# Reading a Nanobody Interface on MoaD, One Edit at a Time

## The surface being covered

The binder covers a greasy strip of β-strand, a few lysines around it, and the flexible tail that ends the target chain. The target is MoaD, the small subunit of molybdopterin synthase, from Ekhidna. MoaD is a ubiquitin-like protein whose C-terminal Gly-Gly carries the sulfur used to build molybdopterin.

Target sequence: MIVVKAFGHVKEVLGSELEVNRELIDVKSLRDYLGNEYPTIVWSTVAIAVNKKYVQDPDPISPGDEIALIPPVSGG

The binder is a nanobody, a single antibody domain that touches its target mainly through three loops, CDR1, CDR2 and CDR3. Residues in both chains are numbered sequentially along the sequence shown.

Starting binder sequence: EVQLVESGGGLVQAGGSLRLSCAASGSNIIPIIMRWYRQAPGKQRELVASIDDGGNTYYVDSVKGRFTISRDNAENTLYLQMNSLKPEDTAVYYCWDLILGESISEYWGQGTQVTVSS

No structure or binding result described here was measured; all of them came out of computer models.

On the target, F7, A68 and I70 supply the greasy strand surface. K5 and K11 lie near one side of it, and K52 and Y54 sit in a neighboring loop. The tail runs from P71 to G76. In the starting model, CDR3 of the binder covered the strands, K11 and K52, while CDR1 and CDR2 held the tail. Each variant below was compared with the parent sequence, meaning the best design up to that point.

## The K11 side, the tail and the strand patch

The first variant carried two edits, I32V in CDR1 and E106Y in CDR3. In simulations of the complex with the target, it was predicted to bind far less favorably than the parent sequence, which was kept. In the parent, binder I32 only grazed target Y54, whereas binder E106 lay against F7 and formed a salt bridge with K11. The model did not settle on a trustworthy pose for the variant, so its new contacts cannot be read. Tyrosine carries no negative charge to pair with K11, which may have contributed, but the two edits were not separated.

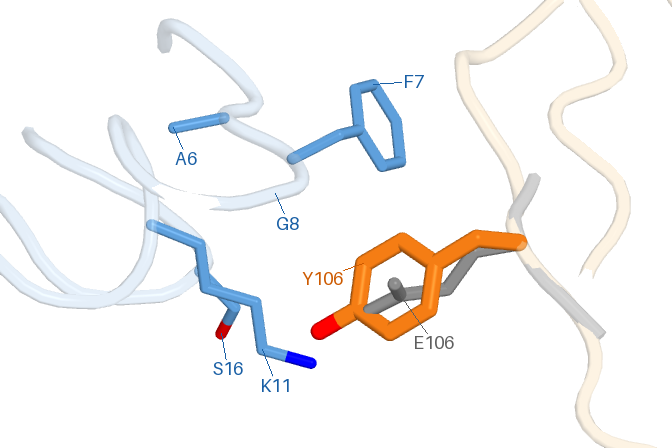
Binder edit E106Y near target residues F7 and K11, with the old side chain in gray, the new one in orange and the target in blue; the variant is laid onto the earlier design's pose. Throughout, dashed lines are the polar contacts of just the one model drawn; the text follows the consensus of the predictions, so the two can differ.

The second variant carried a single edit in CDR1, R35E. The modelled interaction between the target and this variant suffered, and the parent sequence stayed in place. Binder R35 had used its side chain to hydrogen-bond to the backbone of P72 and G76 in the target's tail. With glutamate there, no reliable pose emerged. The edit swapped a long positive side chain for a shorter negative one, and the likely reason for the loss is that glutamate could not replace arginine's hydrogen bonds to the tail.

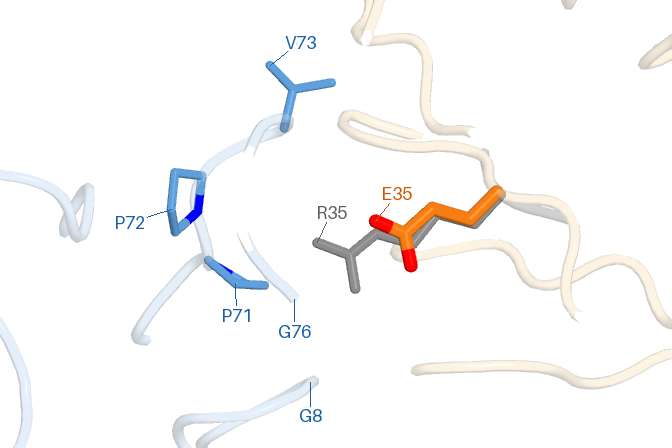
Binder edit R35E beside the target tail, including P72 and G76, laid onto the earlier design's pose.

The third variant paired L98W with S105L, both in CDR3. Predicted affinity showed a large loss, and the parent sequence was retained. Binder L98 had rested against target F7 and I70, while S105 made only slight contact with K5 and F7. The variant gave no pose firm enough to interpret. Tryptophan is much bulkier than leucine and may not have fitted the space between the chains, although S105L also added bulk and could share the blame.

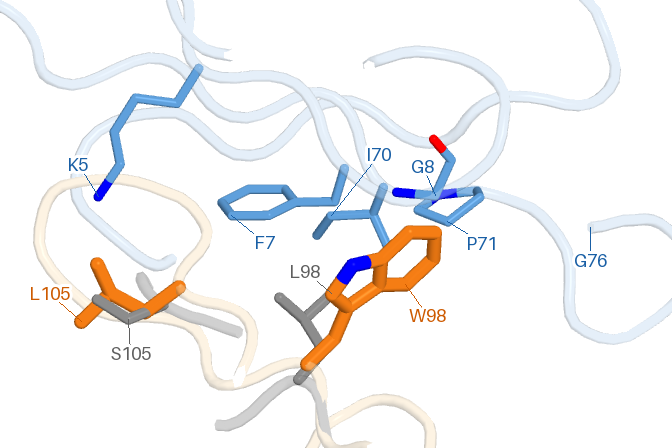
Binder edits L98W and S105L near target residues K5, F7 and I70, laid onto the earlier design's pose.

## CDR2 and CDR1 around V73

The next variant carried T57I in CDR2. Binding was evaluated by the model, which predicted that the edit helped, and T57I was carried into the new parent sequence. The contacts do not say much about why: threonine had brushed lightly against target V73, and isoleucine did the same. Isoleucine is the greasier of the two, which suits a valine neighbor, but that is a modest clue rather than an explanation.

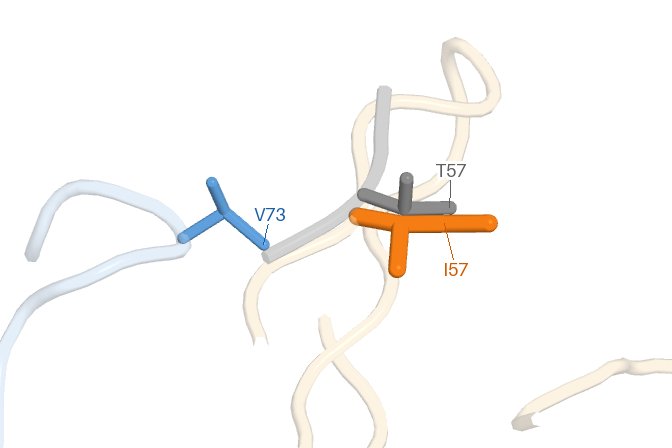
Binder edit T57I beside target residue V73.

I33L in CDR1 and Y58F in CDR2 were then made together on that new parent. Given these edits, the model would expect improved binding, and both were carried forward. Binder I33 had lain against target P71; L33 touched P71 and also reached V73. Binder F58 kept the contacts that Y58 had made with V73 and S74. The extra greasy contact from L33 is a plausible source of the gain. Y58F cannot be excluded, since it removed a polar hydroxyl that had no recorded hydrogen bond to the target.

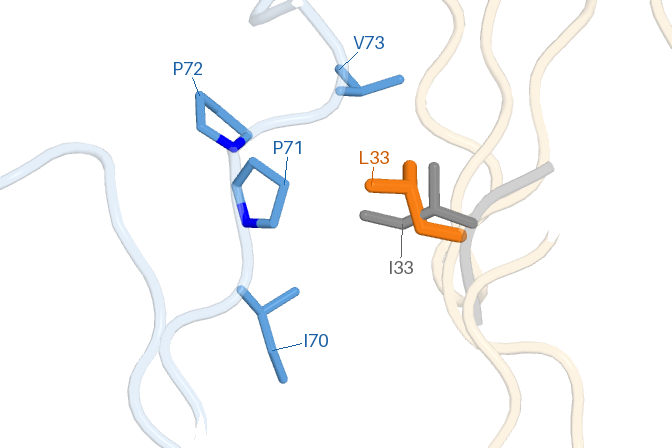
Binder edit I33L near target residues P71 and V73.

The following variant combined N56S in CDR2 with I104N in CDR3. In simulations of the complex, it was predicted to bind far less favorably than the parent sequence, and neither edit was kept. Binder N56 had touched V73 only lightly. Binder I104 did much more: its backbone hydrogen-bonded to target K5, and its side chain lay against F7, K52 and A68. No dependable pose was found for the variant. Asparagine is polar and a poor match for a greasy surface, so I104N is the more likely culprit, though the pairing leaves that unproven.

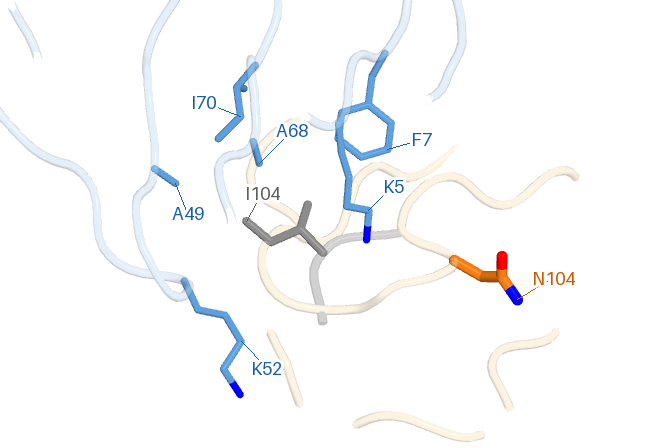
Binder edit I104N near target residues K5, F7 and A68, laid onto the earlier design's pose.

I32L in CDR1 and G54K in CDR2 came next. The modelled interaction with the target benefited, and this pair joined the parent sequence. The contacts give a mixed account. Binder I32 had lain against target I70, but L32 made only light contact with I70 and Y54. Position 54 had no steady contact with the target, either as glycine or as lysine. Elsewhere, binder D52 and N56 now rested against V73, while the backbone hydrogen bond from binder G101 to target K52 disappeared. Better coverage of V73 may have outweighed that loss, but the model does not show which edit was responsible.

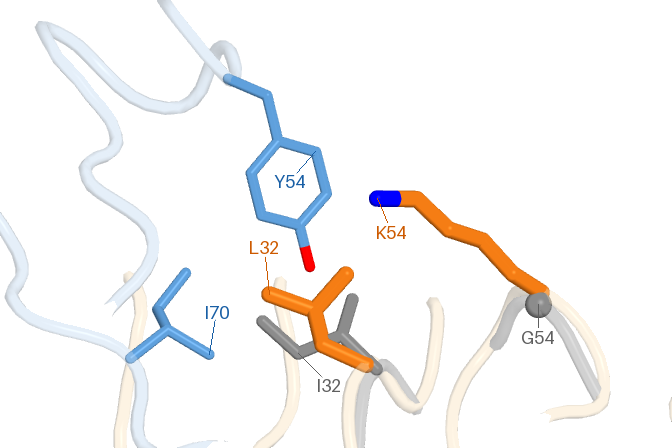
Binder edits I32L and G54K, with target residues Y54 and I70.

A variant with R35D returned to the arginine in CDR1. Its predicted affinity fell by a large margin, so the parent sequence was left unchanged. Binder R35 had been hydrogen-bonding to the backbone of target P72, and D35 had no steady contact with the target at all. Binder W96 did come to rest against target G8, but this evidently did not compensate. Aspartate is both shorter than arginine and opposite in charge, so losing the hold on the tail is the simplest reading. R35E, with the same reversal of charge, pointed the same way.

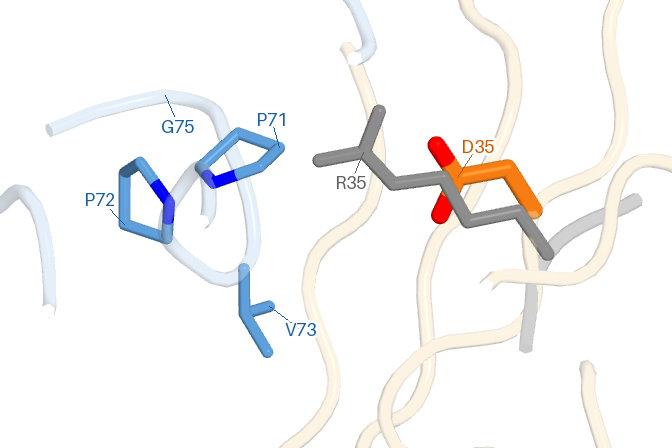
Binder edit R35D near the target tail, including P72 and V73.

## CDR3 across the strands, K52 and K11

The next variant carried L98R in CDR3. Binding was evaluated for this edit alone, and the model predicted that it was badly hurt; L98 stayed. The leucine lay against target F7 and I70, and no credible pose was found once arginine took its place. A charged side chain is costly to bury against greasy neighbors, which probably explains the result.

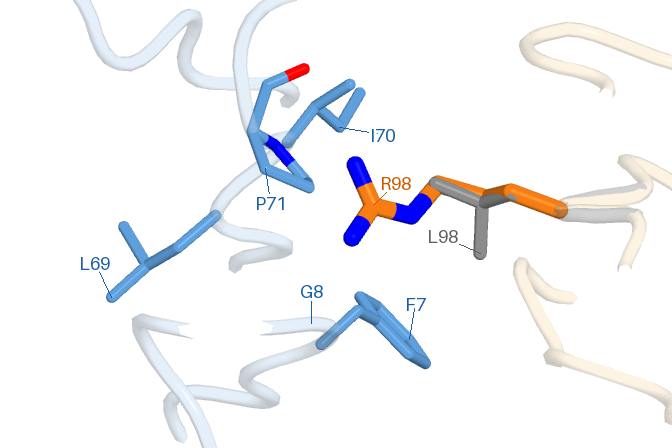
Binder edit L98R near target residues F7 and I70, laid onto the earlier design's pose.

D52N in CDR2 and I104L in CDR3 were tested together. Given these edits, the model would expect diminished binding, and the parent sequence was kept. Binder N52 still lay against V73, as D52 had. The change at position 104 was more visible: the backbone hydrogen bond to target K5 was lost, and contact with A68 gave way to contact with I70, while F7 remained covered. Leucine is as greasy as isoleucine, so the loss may reflect the missing hydrogen bond rather than poorer chemistry in the side chain. D52N also removed a negative charge, and its share is unknown.

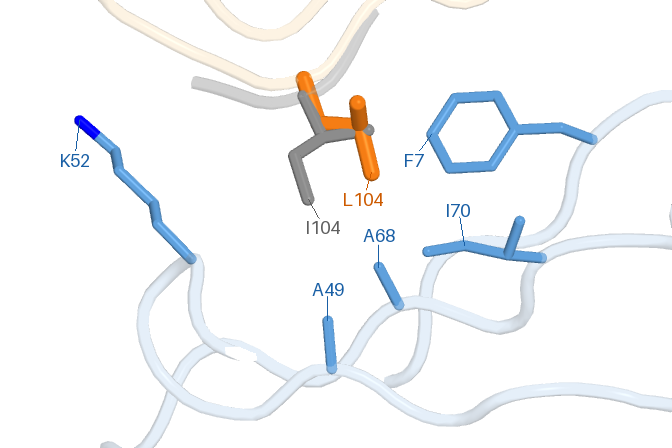
Binder edit I104L near target residues F7, A68 and I70.

The variant after that carried E102R, again in CDR3. In simulations of the complex, it was predicted to bind about as favorably as the parent sequence, which was not replaced. Both E102 and R102 hydrogen-bonded to target K52 through the binder's backbone. Since that contact does not depend on the side chain, even a reversal of charge probably mattered little here.

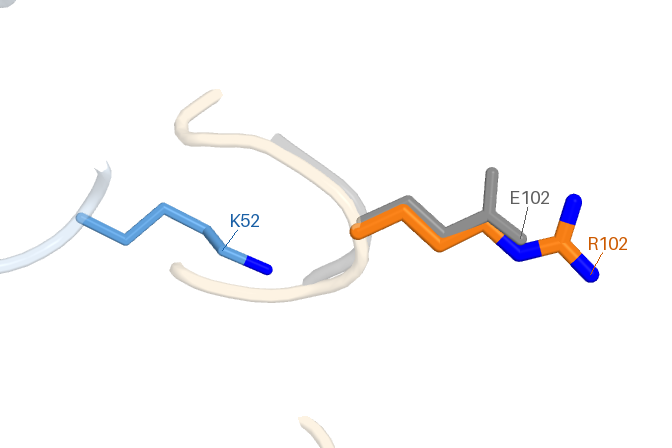
Binder edit E102R beside target residue K52.

L100I and E106Y, both in CDR3, were made together next. The modelled interaction with the target suffered heavily, and neither edit was adopted. Binder L100 had rested against target K52, while E106 had kept its contact with F7 and its salt bridge with K11. The model offered no pose it could support for the variant. Tyrosine again lacked the charge needed to pair with K11, a likely cause, but L100I was present as well.

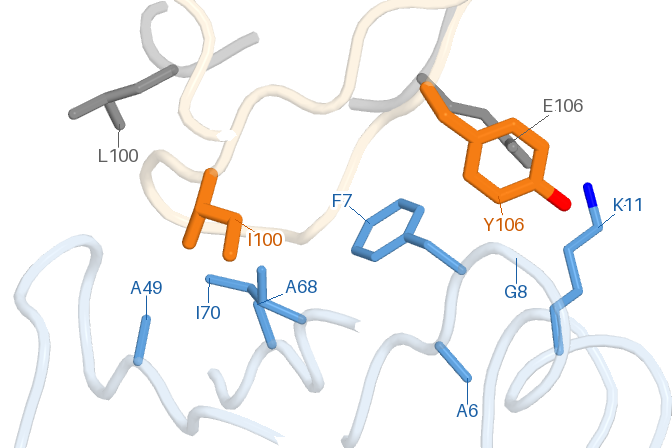
Binder edits L100I and E106Y near target residues F7 and K11, laid onto the earlier design's pose.

The next pair was S50G in CDR2 and E106F in CDR3. Predicted affinity showed another large loss, and the parent sequence stood. The side chain of binder S50 had hydrogen-bonded to the backbone of target V73 and also lain against that residue. Glycine has no side chain to do either. Phenylalanine could still have suited F7 but cannot form a salt bridge with K11. Each edit removed something useful, and with no reliable pose the two effects cannot be separated.

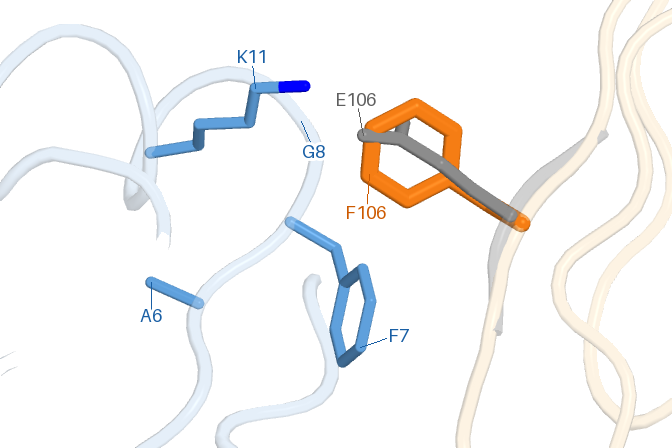
Binder edit E106F near target residues F7 and K11, laid onto the earlier design's pose.

## Back to the strand patch and V73

The next variant carried L98Y in CDR3. Binding was evaluated for this single edit, and the model predicted that it was badly hurt; the leucine remained. It had been lying against target F7 and I70, and the tyrosine variant yielded no convincing pose. Tyrosine is larger than leucine and has a polar hydroxyl, and either feature may fit poorly in this greasy contact.

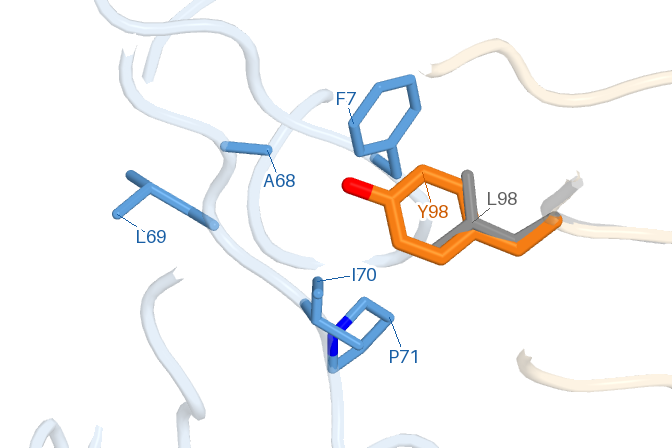
Binder edit L98Y near target residues F7, I70 and P71, laid onto the earlier design's pose.

N56L in CDR2 followed. Given this edit, the model would expect essentially unaltered binding, and the parent sequence was not replaced. Both asparagine and leucine lay against target V73. The greasier side chain brought no predicted advantage, perhaps because asparagine already covered the valine well enough.

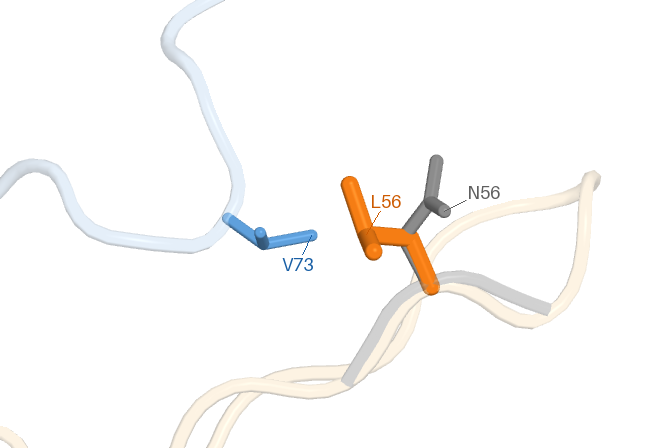
Binder edit N56L beside target residue V73.

The last variant carried L98I in CDR3. In simulations of the complex, it was predicted to bind more favorably than the parent sequence, and the edit was adopted. Binder I98 kept the contacts with target F7 and I70 and added P71, while neighboring W96 came to rest against F7. Isoleucine is as greasy as leucine and similar in size but differently branched, so the gain probably reflects a better fit against the same patch.

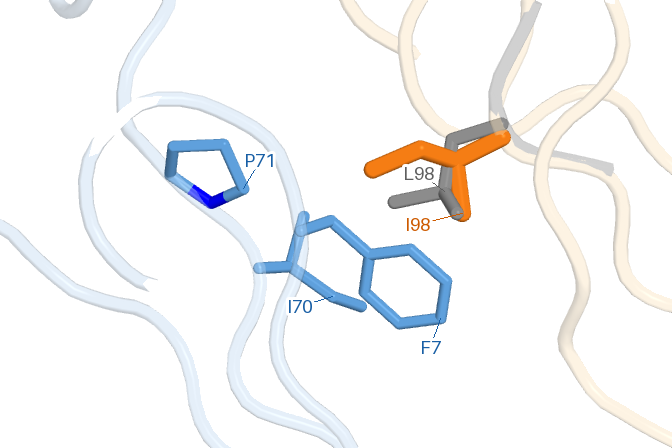
Binder edit L98I near target residues F7, I70 and P71.

## What this target wants from a binder

The best design overall was therefore the one completed by L98I. It also carried T57I, I33L, Y58F, I32L and G54K, and it was predicted to bind far better than the starting binder, with a confidently modelled interface.

Final binder sequence: EVQLVESGGGLVQAGGSLRLSCAASGSNIIPLLMRWYRQAPGKQRELVASIDDKGNIFYVDSVKGRFTISRDNAENTLYLQMNSLKPEDTAVYYCWDIILGESISEYWGQGTQVTVSS

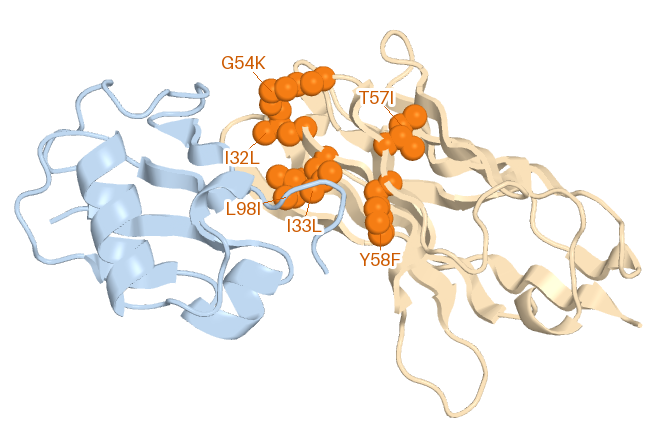
The whole final complex, with the target in pale blue, the binder in pale orange, and the side chains that differ from the start shown as orange spheres.

The predictions favor a binder that meets this target in three ways. The first is a compact, greasy side chain at position 98, set against target F7 and I70. Isoleucine did best there and leucine was serviceable, while arginine and tyrosine were each strongly disfavored on their own. Tryptophan also did badly, though alongside a second edit. Position 104 likewise appears to want isoleucine, with its backbone bonded to K5 and its side chain on F7 and A68. Asparagine and leucine both accompanied losses, but always with another edit present.

The second is a firm hold on the target's tail. Arginine at position 35 hydrogen-bonds to the tail's backbone, and both acidic replacements were disfavored. Around V73, the predictions favor L33 and F58 as a pair, with serine at position 50 as a probable helper. Position 56 accepted either asparagine or leucine. I57 was favored too, though its contacts do not show why, and the same caution applies to L32 and K54, which were tested only together.

The third is a negative charge facing K11. Glutamate at position 106 supplies it, and the variants with tyrosine or phenylalanine there all fared badly, though never with that edit alone. At K52, the binder's backbone does much of the work, so the side chain at position 102 looks free to vary. What the predictions advise against most clearly is putting an acid at position 35, or a charged or bulky aromatic side chain at position 98.